# Antibody Fv mutants against a glyoxalase-like domain-containing protein

The target is a glyoxalase-like domain-containing protein from Micrococcales.

Target sequence: MPTELVLLSDVEPTSEVMVRAASVDHPLGSFLEYRDGQIRQFVDADGNALLQIYRTRPVSVPREAAAAVQDPPQSFALWTDLAVPYGAPETARALADSIAEAVGGVVRERA

Starting Fv, numbered sequentially along each chain: VH: QVQLVQSGAEVKKPGASVKVSCKASGYTFTDHQMHWVRQAPGQGLEWMGYIYPKNGLVKYNEKFRGKATMTSDTSASTAYMELSSLRSDDTAVYYCARFDTNIMSLDYWGQGTTVTVSS VL: DIVMTQSPSTLSASVGDRVTITCKASQDVYPFLAWYQQKPGKAPKLLISDADELHSGVPSRFSGSGSGTEFTLTISSLQPDDFATYFCQQSYNTLLTFGQGTKLEIK

Predicted starting complex, target first:
């Protein structure tokens, strides 16, 4: 994936939360799961990828995790890798930010 | 045991249409995307797109948008691919293949349907 | 689009040989790389998924490796049943793409 983003949060962005957030701007889109939920993908009505979301994992070494992102928040317990598909980075970022808002988290770029 | 059985060979004239069927058995049809792959004589494999029977989502390779139409009949566990406005360069073997989301690969293939377009 | 390039296009080998086929991607697709075998007149058959995971029922003389943009399929001791065309395929993005194929022939 060409661009890597990270969702940092204390609340897990469950599939239900993410689908609800995506439905506001993409009511005709679909949520696809691969690898038993290790890879999740929002697609538009034509099957074009909007955002790819990896499984959320706990942060094991907070200092090292904070050093790996630009402008880290004061604290965060969970790390969710995001991939921005080709062609529509603004759409992907807007969706990522909507998911972050739903869980009280933030989206950051890798350092 | 997973099995995909395709409809028989077709000989068509330029300008005609053809609809290839792919009947699935041995698994829950709606749980897997069904992909279509073409192979022109003496050539490699070319991905055409998929249908996901669970929700009706179709993703086309843009090269085939407008040429191919992918549908399914869930009650018959059958996927279909229709080619319109046939030309001689549509002559190929057309495969259906099941996609397994756990291994991210096409794990079972139909036997192929040969479509020959000649005047 | 991700372009998959195989080498060599044709490989001549004898029974018992160790053979290696290479697949190069235009960008990082690891681990979403599969290998298929196709015999004349037959549908392709899945051999390897995730670059190195042997599919059920495939003989252990087949193995895959690689990361990033470069992947290999190895047959440790070639058997008569192994003369076929081999394809790699990436599934990293919304468009699946195949390599152009490598034909393995009897020397």
């Amino acid at each position: 994936m060409p661009t890597e983003l990270v969702l940092l949060s204390d609340v897990e962005p469950t599939s239900e939360v993410m689908v609800r957030a995506a439905s506001v701007d993409h009511p005709l889109g679909s949520f696809l799961e691969y690898r038993d939920g290790q890879i999740r993908q929002f697609v538009d009505a034509d099957g074009n990828a909007l955002l790819q979301i990896y499984r959320t994992r706990p942060v094991s070494v907070p200092r090292e995790a904070a050093a790996a992102v630009q402008d880290p928040p004061q604290s965060f317990a969970l790390w969710t890798d995001l991939a921005v598909p080709y062609g529509a980075p603004e759409t992907a970022r807007a969706l990522a930010d909507s998911i972050a808002e739903a869980v009280g988290g933030v989206v950051r770029e890798r350092a | 045991q997973v099995q995909l059985v395709q409809s028989g060979a077709e000989v068509k004239k330029p300008g005609a249409s053809v609809k290839v069927s792919c009947k699935a058995s041995g698994y829950t049809f709606t749980d897997h995307q069904m992909h279509w792959v073409r192979q022109a004589p003496g050539q490699g494999l070319e991905w055409m797109g998929y249908i996901y029977p669970k929700n009706g989502l179709v993703k086309y390779n843009e090269k085939f948008r407008g040429k191919a139409t992918m549908t399914s009949d869930t009650s018959a566990s059958t996927a279909y691919m229709e080619l319109s406005s046939l030309r001689s360069d549509d002559t190929a073997v057309y495969y259906c293949a099941r996609f397994d989301t756990n291994i991210m690969s096409l794990d079972y293939w139909g036997q192929g349907t040969t479509v020959t377009v000649s005047s | 689009d991700i372009v998959m390039t195989q080498s060599p296009s044709t490989l001549s080998a004898s029974v018992g040989d160790r053979v290696t086929i290479t697949c190069k991607a235009s960008q990082d697709v690891y681990p979403f790389l599969a290998w298929y075998q196709q015999k004349p007149g037959k549908a392709p058959k899945l051999l390897i998924s995730d670059a190195d995971e042997l599919h059920s029922g495939v003989p252990s003389r087949f193995s895959g490796s690689g990361s990033g943009t470069e992947f290999t399929l190895t047959i440790s001791s070639l058997q008569p049943d192994d003369f076929a065309t081999y394809f790699c395929q990436q599934s990293y993005n919304t468009l699946l793409t195949f390599g152009q194929g490598t034909k393995l022939e009897i020397k």

All structures and outcomes here are computed predictions, and none has been checked by experiment.

## Light-chain T94N

What does light-chain T94N do in CDR-L3? Predicted affinity is higher, and the mutant becomes the running best. Threonine only grazes target Q41, whereas asparagine hydrogen-bonds to target Y34, probably because its amide reaches farther. Elsewhere, the heavy-chain N102 backbone gains a hydrogen bond to target R35, and light-chain I2 and D28 settle against target Y86 and P2, respectively.

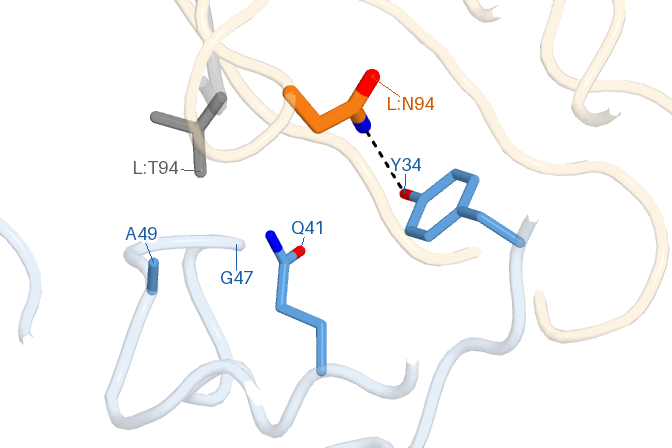
Light-chain T94N, with the old side chain in gray, the new one in orange, and target Y34, Q41, G47 and A49 in blue. Only one of the repeated predictions is pictured each time, with dashes for its possible hydrogen bonds; only those that persist from model to model count as bonds in the text.

## Heavy-chain T101Q

How does heavy-chain T101Q fare in CDR-H3? It ranks about the same, so the running best stays. Both residues rest against target Y34 and form a backbone-to-backbone hydrogen bond with target R35. Glutamine adds a hydrogen bond to the target E33 backbone, without evident benefit.

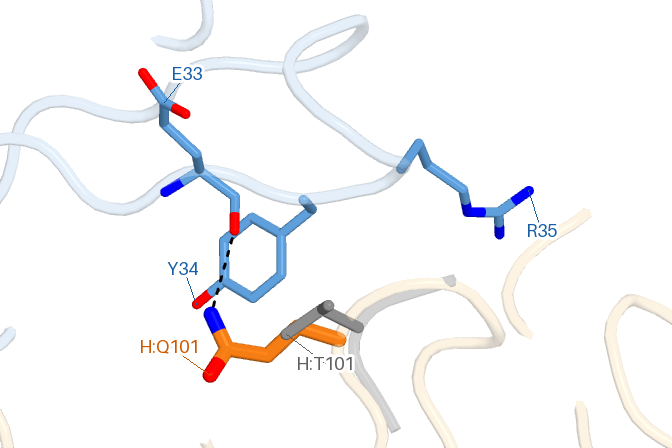
Heavy-chain T101Q beside target E33, Y34 and R35.

## Heavy-chain T101S

What about heavy-chain T101S at the same site? The modelled interface improves, and the mutation is carried forward. Serine lacks threonine's methyl group but keeps the same contacts with target Y34 and R35, while light-chain D28 loses touch with target P2. These contacts do not explain the gain.

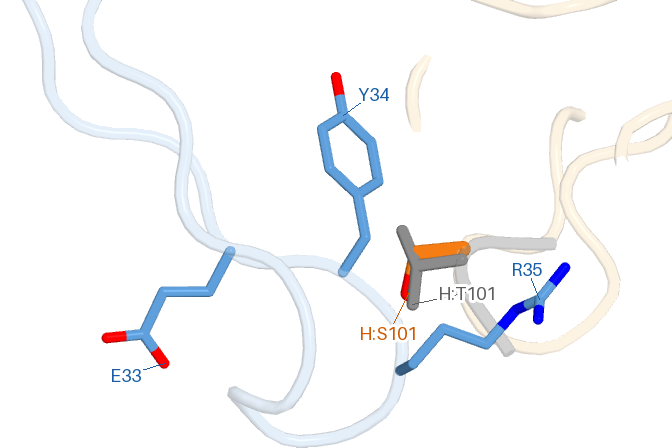
Heavy-chain T101S with target E33, Y34 and R35.

## Heavy-chain F99L

What follows from heavy-chain F99L in CDR-H3? The result is a predicted loss, so phenylalanine stays. Its ring lies against target Y34, which leucine scarcely reaches, suggesting that a broad aromatic face suits this spot.

Light-chain Q27 gains a hydrogen bond to target Y86. However, the hydrogen bonds from the heavy-chain N102 backbone to target R35 and from light-chain N94 to the target G47 backbone disappear, as does light-chain N93's packing against target P85.

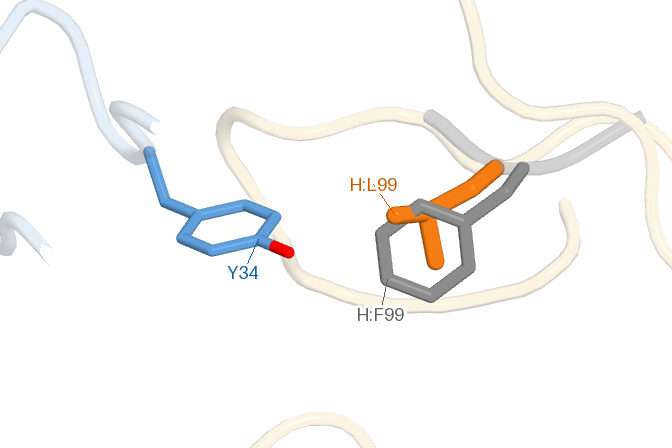
Heavy-chain F99L next to target Y34.

## Light-chain N93S

Does light-chain N93S in CDR-L3 shift the ranking? Predicted affinity is essentially unchanged, and asparagine is retained. It sits against target P85, while the shorter serine only brushes target Q41, A49 and P85. That packing seems to contribute little in this design.

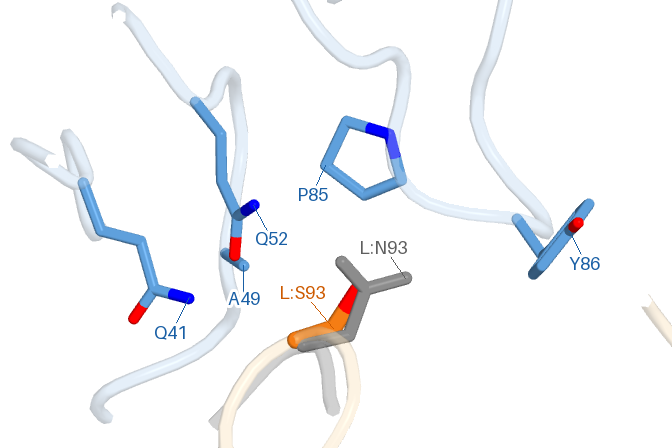
Light-chain N93S among target Q41, A49, Q52, P85 and Y86.

## Heavy-chain V58N

Where does heavy-chain V58N, in CDR-H2, rank? It comes out about level with the running best and is not adopted. Valine makes only glancing contact with target A45 and D46. Asparagine is just as peripheral, though it also skims target G47.

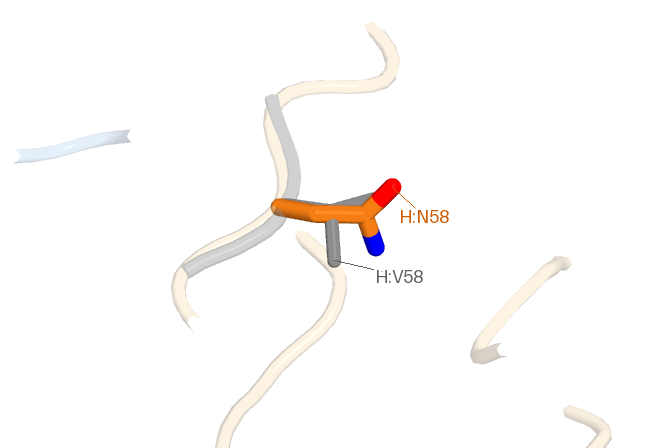
Heavy-chain V58N, with no target residue close enough to be drawn.

## Light-chain N94P

How does CDR-L3 respond to light-chain N94P? The modelled interface deteriorates, and the mutation is dropped. In the running best, asparagine hydrogen-bonds to target Y34 and the target G47 backbone. Proline cannot donate a hydrogen bond and simply leans on that tyrosine. Light-chain Y92 and N93 also lose their packing against target Y86 and P85, respectively, perhaps because proline constrains the loop.

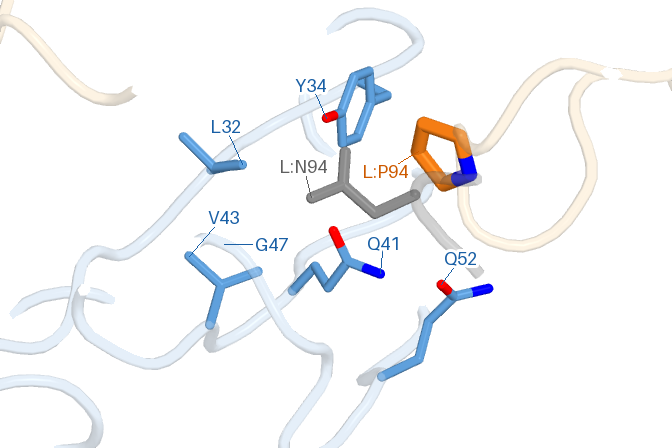
Light-chain N94P with target L32, Y34, Q41, V43, G47 and Q52.

## Heavy-chain V58H

What does heavy-chain V58H bring to CDR-H2? This mutant ranks lower, so valine remains. Histidine, like asparagine before it, only skirts target A45, D46 and G47, while light-chain N94 picks up packing against target V43. The contacts offer no clear reason for the loss.

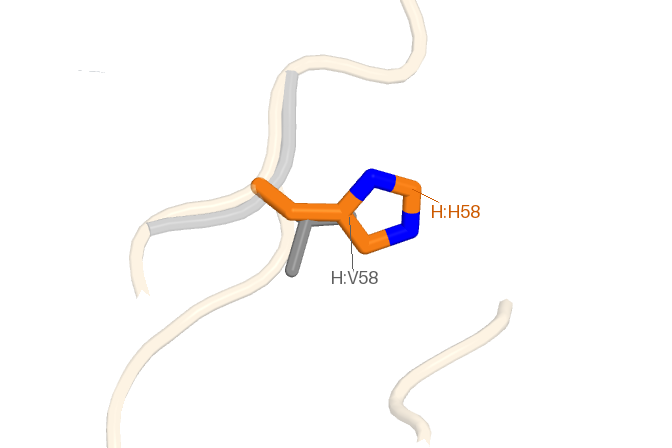
Heavy-chain V58H, with no target residue near enough to appear.

## Heavy-chain N55K + light-chain F32Q

What happens with heavy-chain N55K + light-chain F32Q? Together they give a predicted gain, and both enter the running best. In CDR-H2, asparagine hardly meets target S30 and L32, whereas the longer lysine lies against target L32 and hydrogen-bonds to the target F31 backbone. In CDR-L1, phenylalanine's packing against target I39 gives way to a hydrogen bond from glutamine to target Q52.

Light-chain D28 regains target P2. Light-chain N94 gains packing against target V43 but loses its hydrogen bond to target Y34, and the heavy-chain N102 backbone loses its bond to target R35. The new contacts plausibly outweigh those lost, but neither mutation can be credited alone.

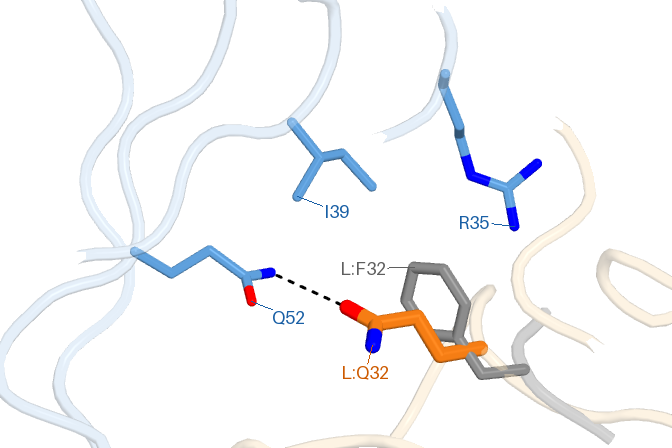
Light-chain F32Q beside target R35, I39 and Q52.

## Light-chain Y92F

What comes of removing a CDR-L3 hydroxyl with light-chain Y92F? The mutant ranks higher and takes over as the running best. Tyrosine contacts target P2 and Y86, while phenylalanine nestles against target Q52, A83, P85 and Y86. Without its hydroxyl, the ring may fit this largely nonpolar patch better.

Light-chain Y30 also gains hydrogen bonds to the side chain and backbone of target T3. Light-chain D28 leaves target P2 and ends up near target E4, which shares its negative charge.

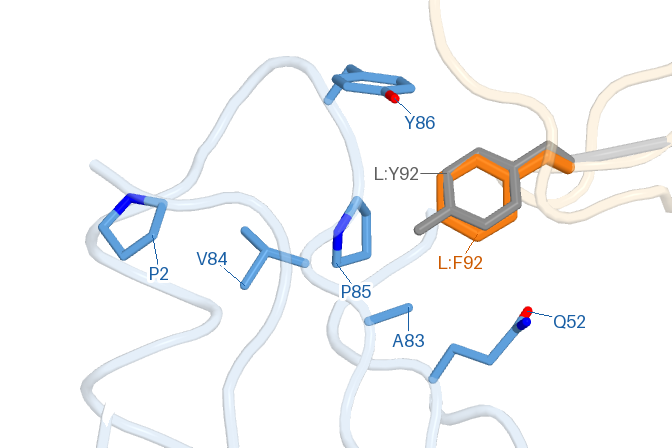
Light-chain Y92F among target P2, Q52, A83, V84, P85 and Y86.

## Heavy-chain S101T

How does heavy-chain S101T, which restores the starting CDR-H3 residue, compare? The modelled interface holds about steady, and serine is kept. Either residue supplies the packing against target Y34 and the backbone bond with target R35. Serine's earlier advantage may therefore depend on the surrounding design.

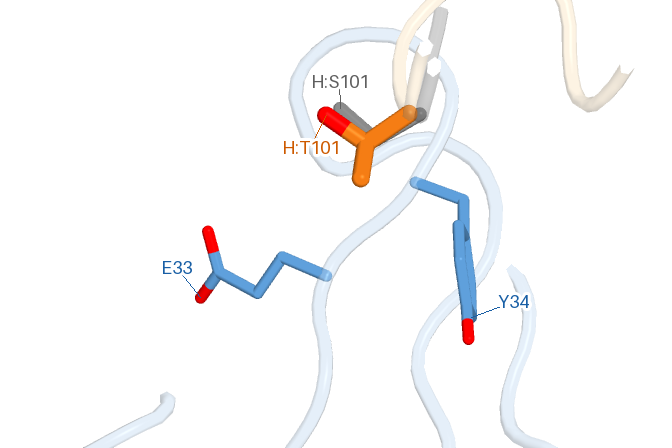
Heavy-chain S101T next to target E33 and Y34.

## Light-chain N94D

What is the effect of putting a charge into CDR-L3 with light-chain N94D? Predicted affinity is lower, and the running best is unchanged. Asparagine touches target V43 and hydrogen-bonds to the target G47 backbone. Aspartate instead lies against target N48 and A49 and bonds to the latter's backbone, possibly because its carboxylate can accept hydrogen bonds but cannot donate them.

Light-chain Y30 loses its bond to the target T3 side chain and its packing against target A83. Heavy-chain L57 now meets target G47, and light-chain D28 moves clear of target E4.

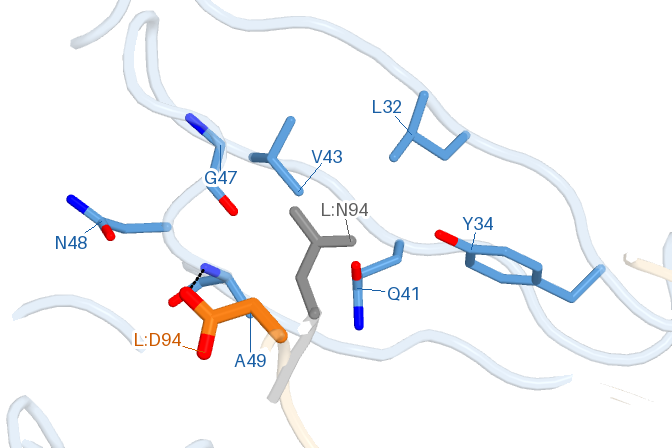
Light-chain N94D with target Y34, V43, G47, N48 and A49 among the residues shown.

## Light-chain N94T

Where does light-chain N94T, a return to the starting residue, leave the design? It causes a large predicted loss and is set aside. Threonine rests on target Y34, giving up asparagine's contacts with target V43 and G47. Light-chain Y30 also loses its hydrogen bonds to target T3, so the effect seems to spread to CDR-L1.

Heavy-chain L57 reaches target G47, light-chain F92 reaches target P2, and light-chain D28 separates from target E4, but these changes evidently do not compensate.

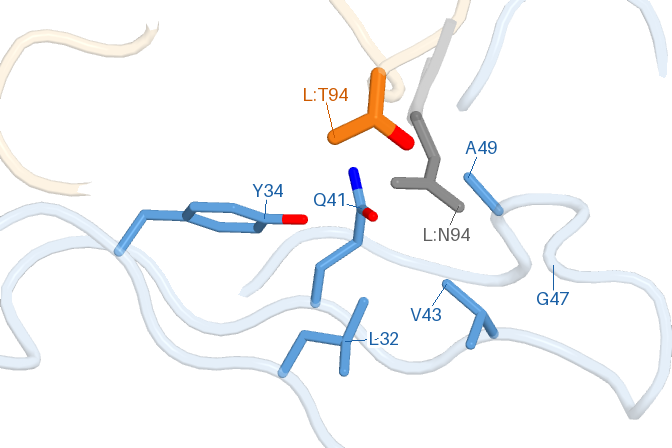
Light-chain N94T beside target L32, Y34, Q41, V43, G47 and A49.

## Light-chain N94S

How does the smaller side chain of light-chain N94S perform? It ranks lower, so asparagine stays. Serine preserves the hydrogen bond to the target G47 backbone but not the packing against target V43, suggesting that the bond alone is insufficient. Light-chain F92 loses target Q52 and P85, and light-chain Y30 loses its bond to the target T3 side chain, although heavy-chain L57 gains contact with target G47.

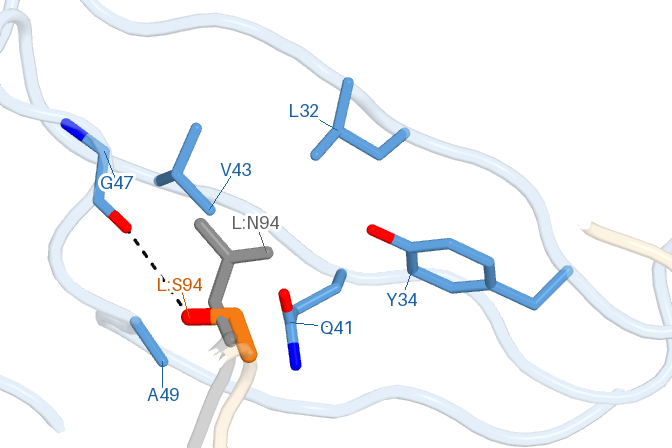
Light-chain N94S with target L32, Y34, Q41, V43, G47 and A49.

## Light-chain N94Q

And the longer amide of light-chain N94Q? Predicted affinity is far lower, and the running best stands. Like threonine, glutamine lies against target Y34 instead of engaging target V43 and G47. Again light-chain Y30 loses its hydrogen bonds to target T3, and light-chain D28 moves away from target E4. The extra methylene probably puts the amide out of register with the target backbone.

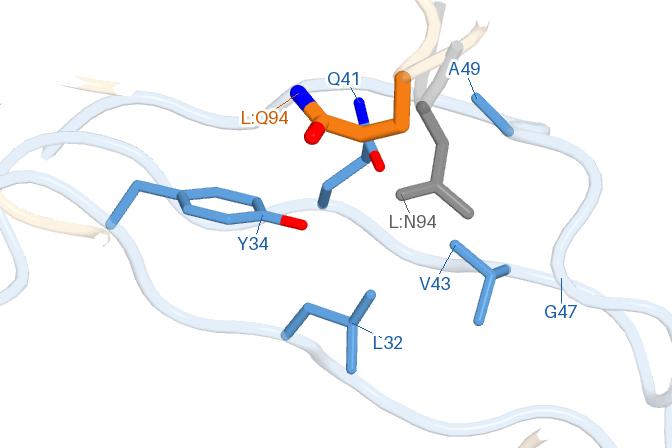
Light-chain N94Q among target L32, Y34, Q41, V43, G47 and A49.

## Light-chain P31W

What does light-chain P31W do in CDR-L1? The modelled interface deteriorates, and proline is retained. Proline only brushes target R35, whereas tryptophan spreads against target I39 and Y54. Meanwhile, light-chain Y30 trades its hydrogen bonds with target T3 for bonding to target E4, and light-chain D28 shifts from target E4 to P2. Adding bulk or losing proline's rigidity may rearrange the loop at a cost greater than the new packing repays.

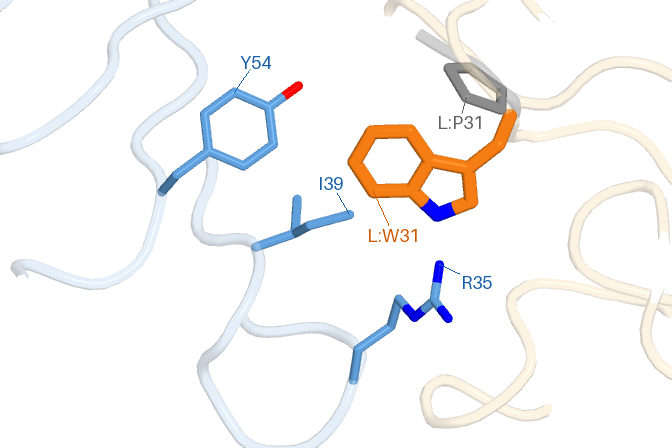
Light-chain P31W beside target R35, I39 and Y54.

## The overall best design

The best design carries heavy-chain N55K + S101S and light-chain F32Q + Y92F + T94N. It ranks far higher than the start, and its interface is predicted with confidence.

Final sequence: VH: QVQLVQSGAEVKKPGASVKVSCKASGYTFTDHQMHWVRQAPGQGLEWMGYIYPKKGLVKYNEKFRGKATMTSDTSASTAYMELSSLRSDDTAVYYCARFDSNIMSLDYWGQGTTVTVSS VL: DIVMTQSPSTLSASVGDRVTITCKASQDVYPQLAWYQQKPGKAPKLLISDADELHSGVPSRFSGSGSGTEFTLTISSLQPDDFATYFCQQSFNNLLTFGQGTKLEIK

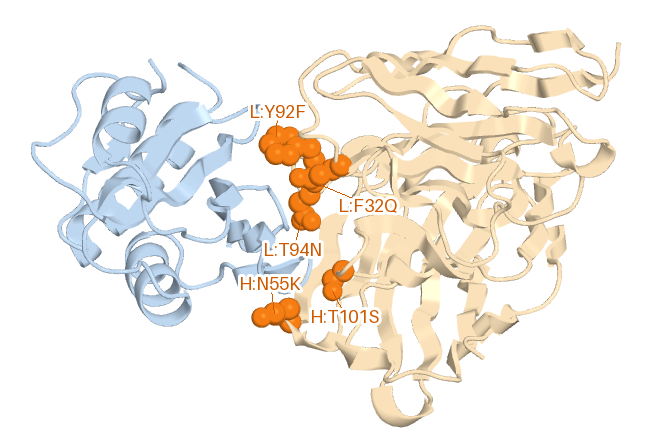
The whole final complex, with the target in pale blue, the binder in pale orange and the side chains that differ from the start as orange spheres.

## What this target wants from a binder

Around target Y34 and R35, the predictions favor an aromatic ring at heavy-chain F99, with serine or threonine at heavy-chain position 101. Several unvaried residues support this patch. Heavy-chain M104 supplies nonpolar packing, heavy-chain Q33 and N102 supply hydrogen bonds, and light-chain D50 forms a salt bridge with target R35.

Near target V43 and G47, the clearest preference is asparagine at light-chain position 94, which combines packing with a hydrogen bond to the target backbone. Against target A83, P85 and Y86, phenylalanine is favored over tyrosine at light-chain position 92. Heavy-chain K55 and light-chain Q32 are favored as a pair, offering long polar side chains to the target F31 backbone and target Q52.

The predictions argue against leucine at heavy-chain position 99, histidine at heavy-chain position 58, tryptophan at light-chain position 31, and every tested replacement for light-chain N94. They also favor preserving the hydrogen bonds between light-chain Y30 and target T3, since every mutant that disturbs them has lower predicted affinity, even when it adds contacts elsewhere.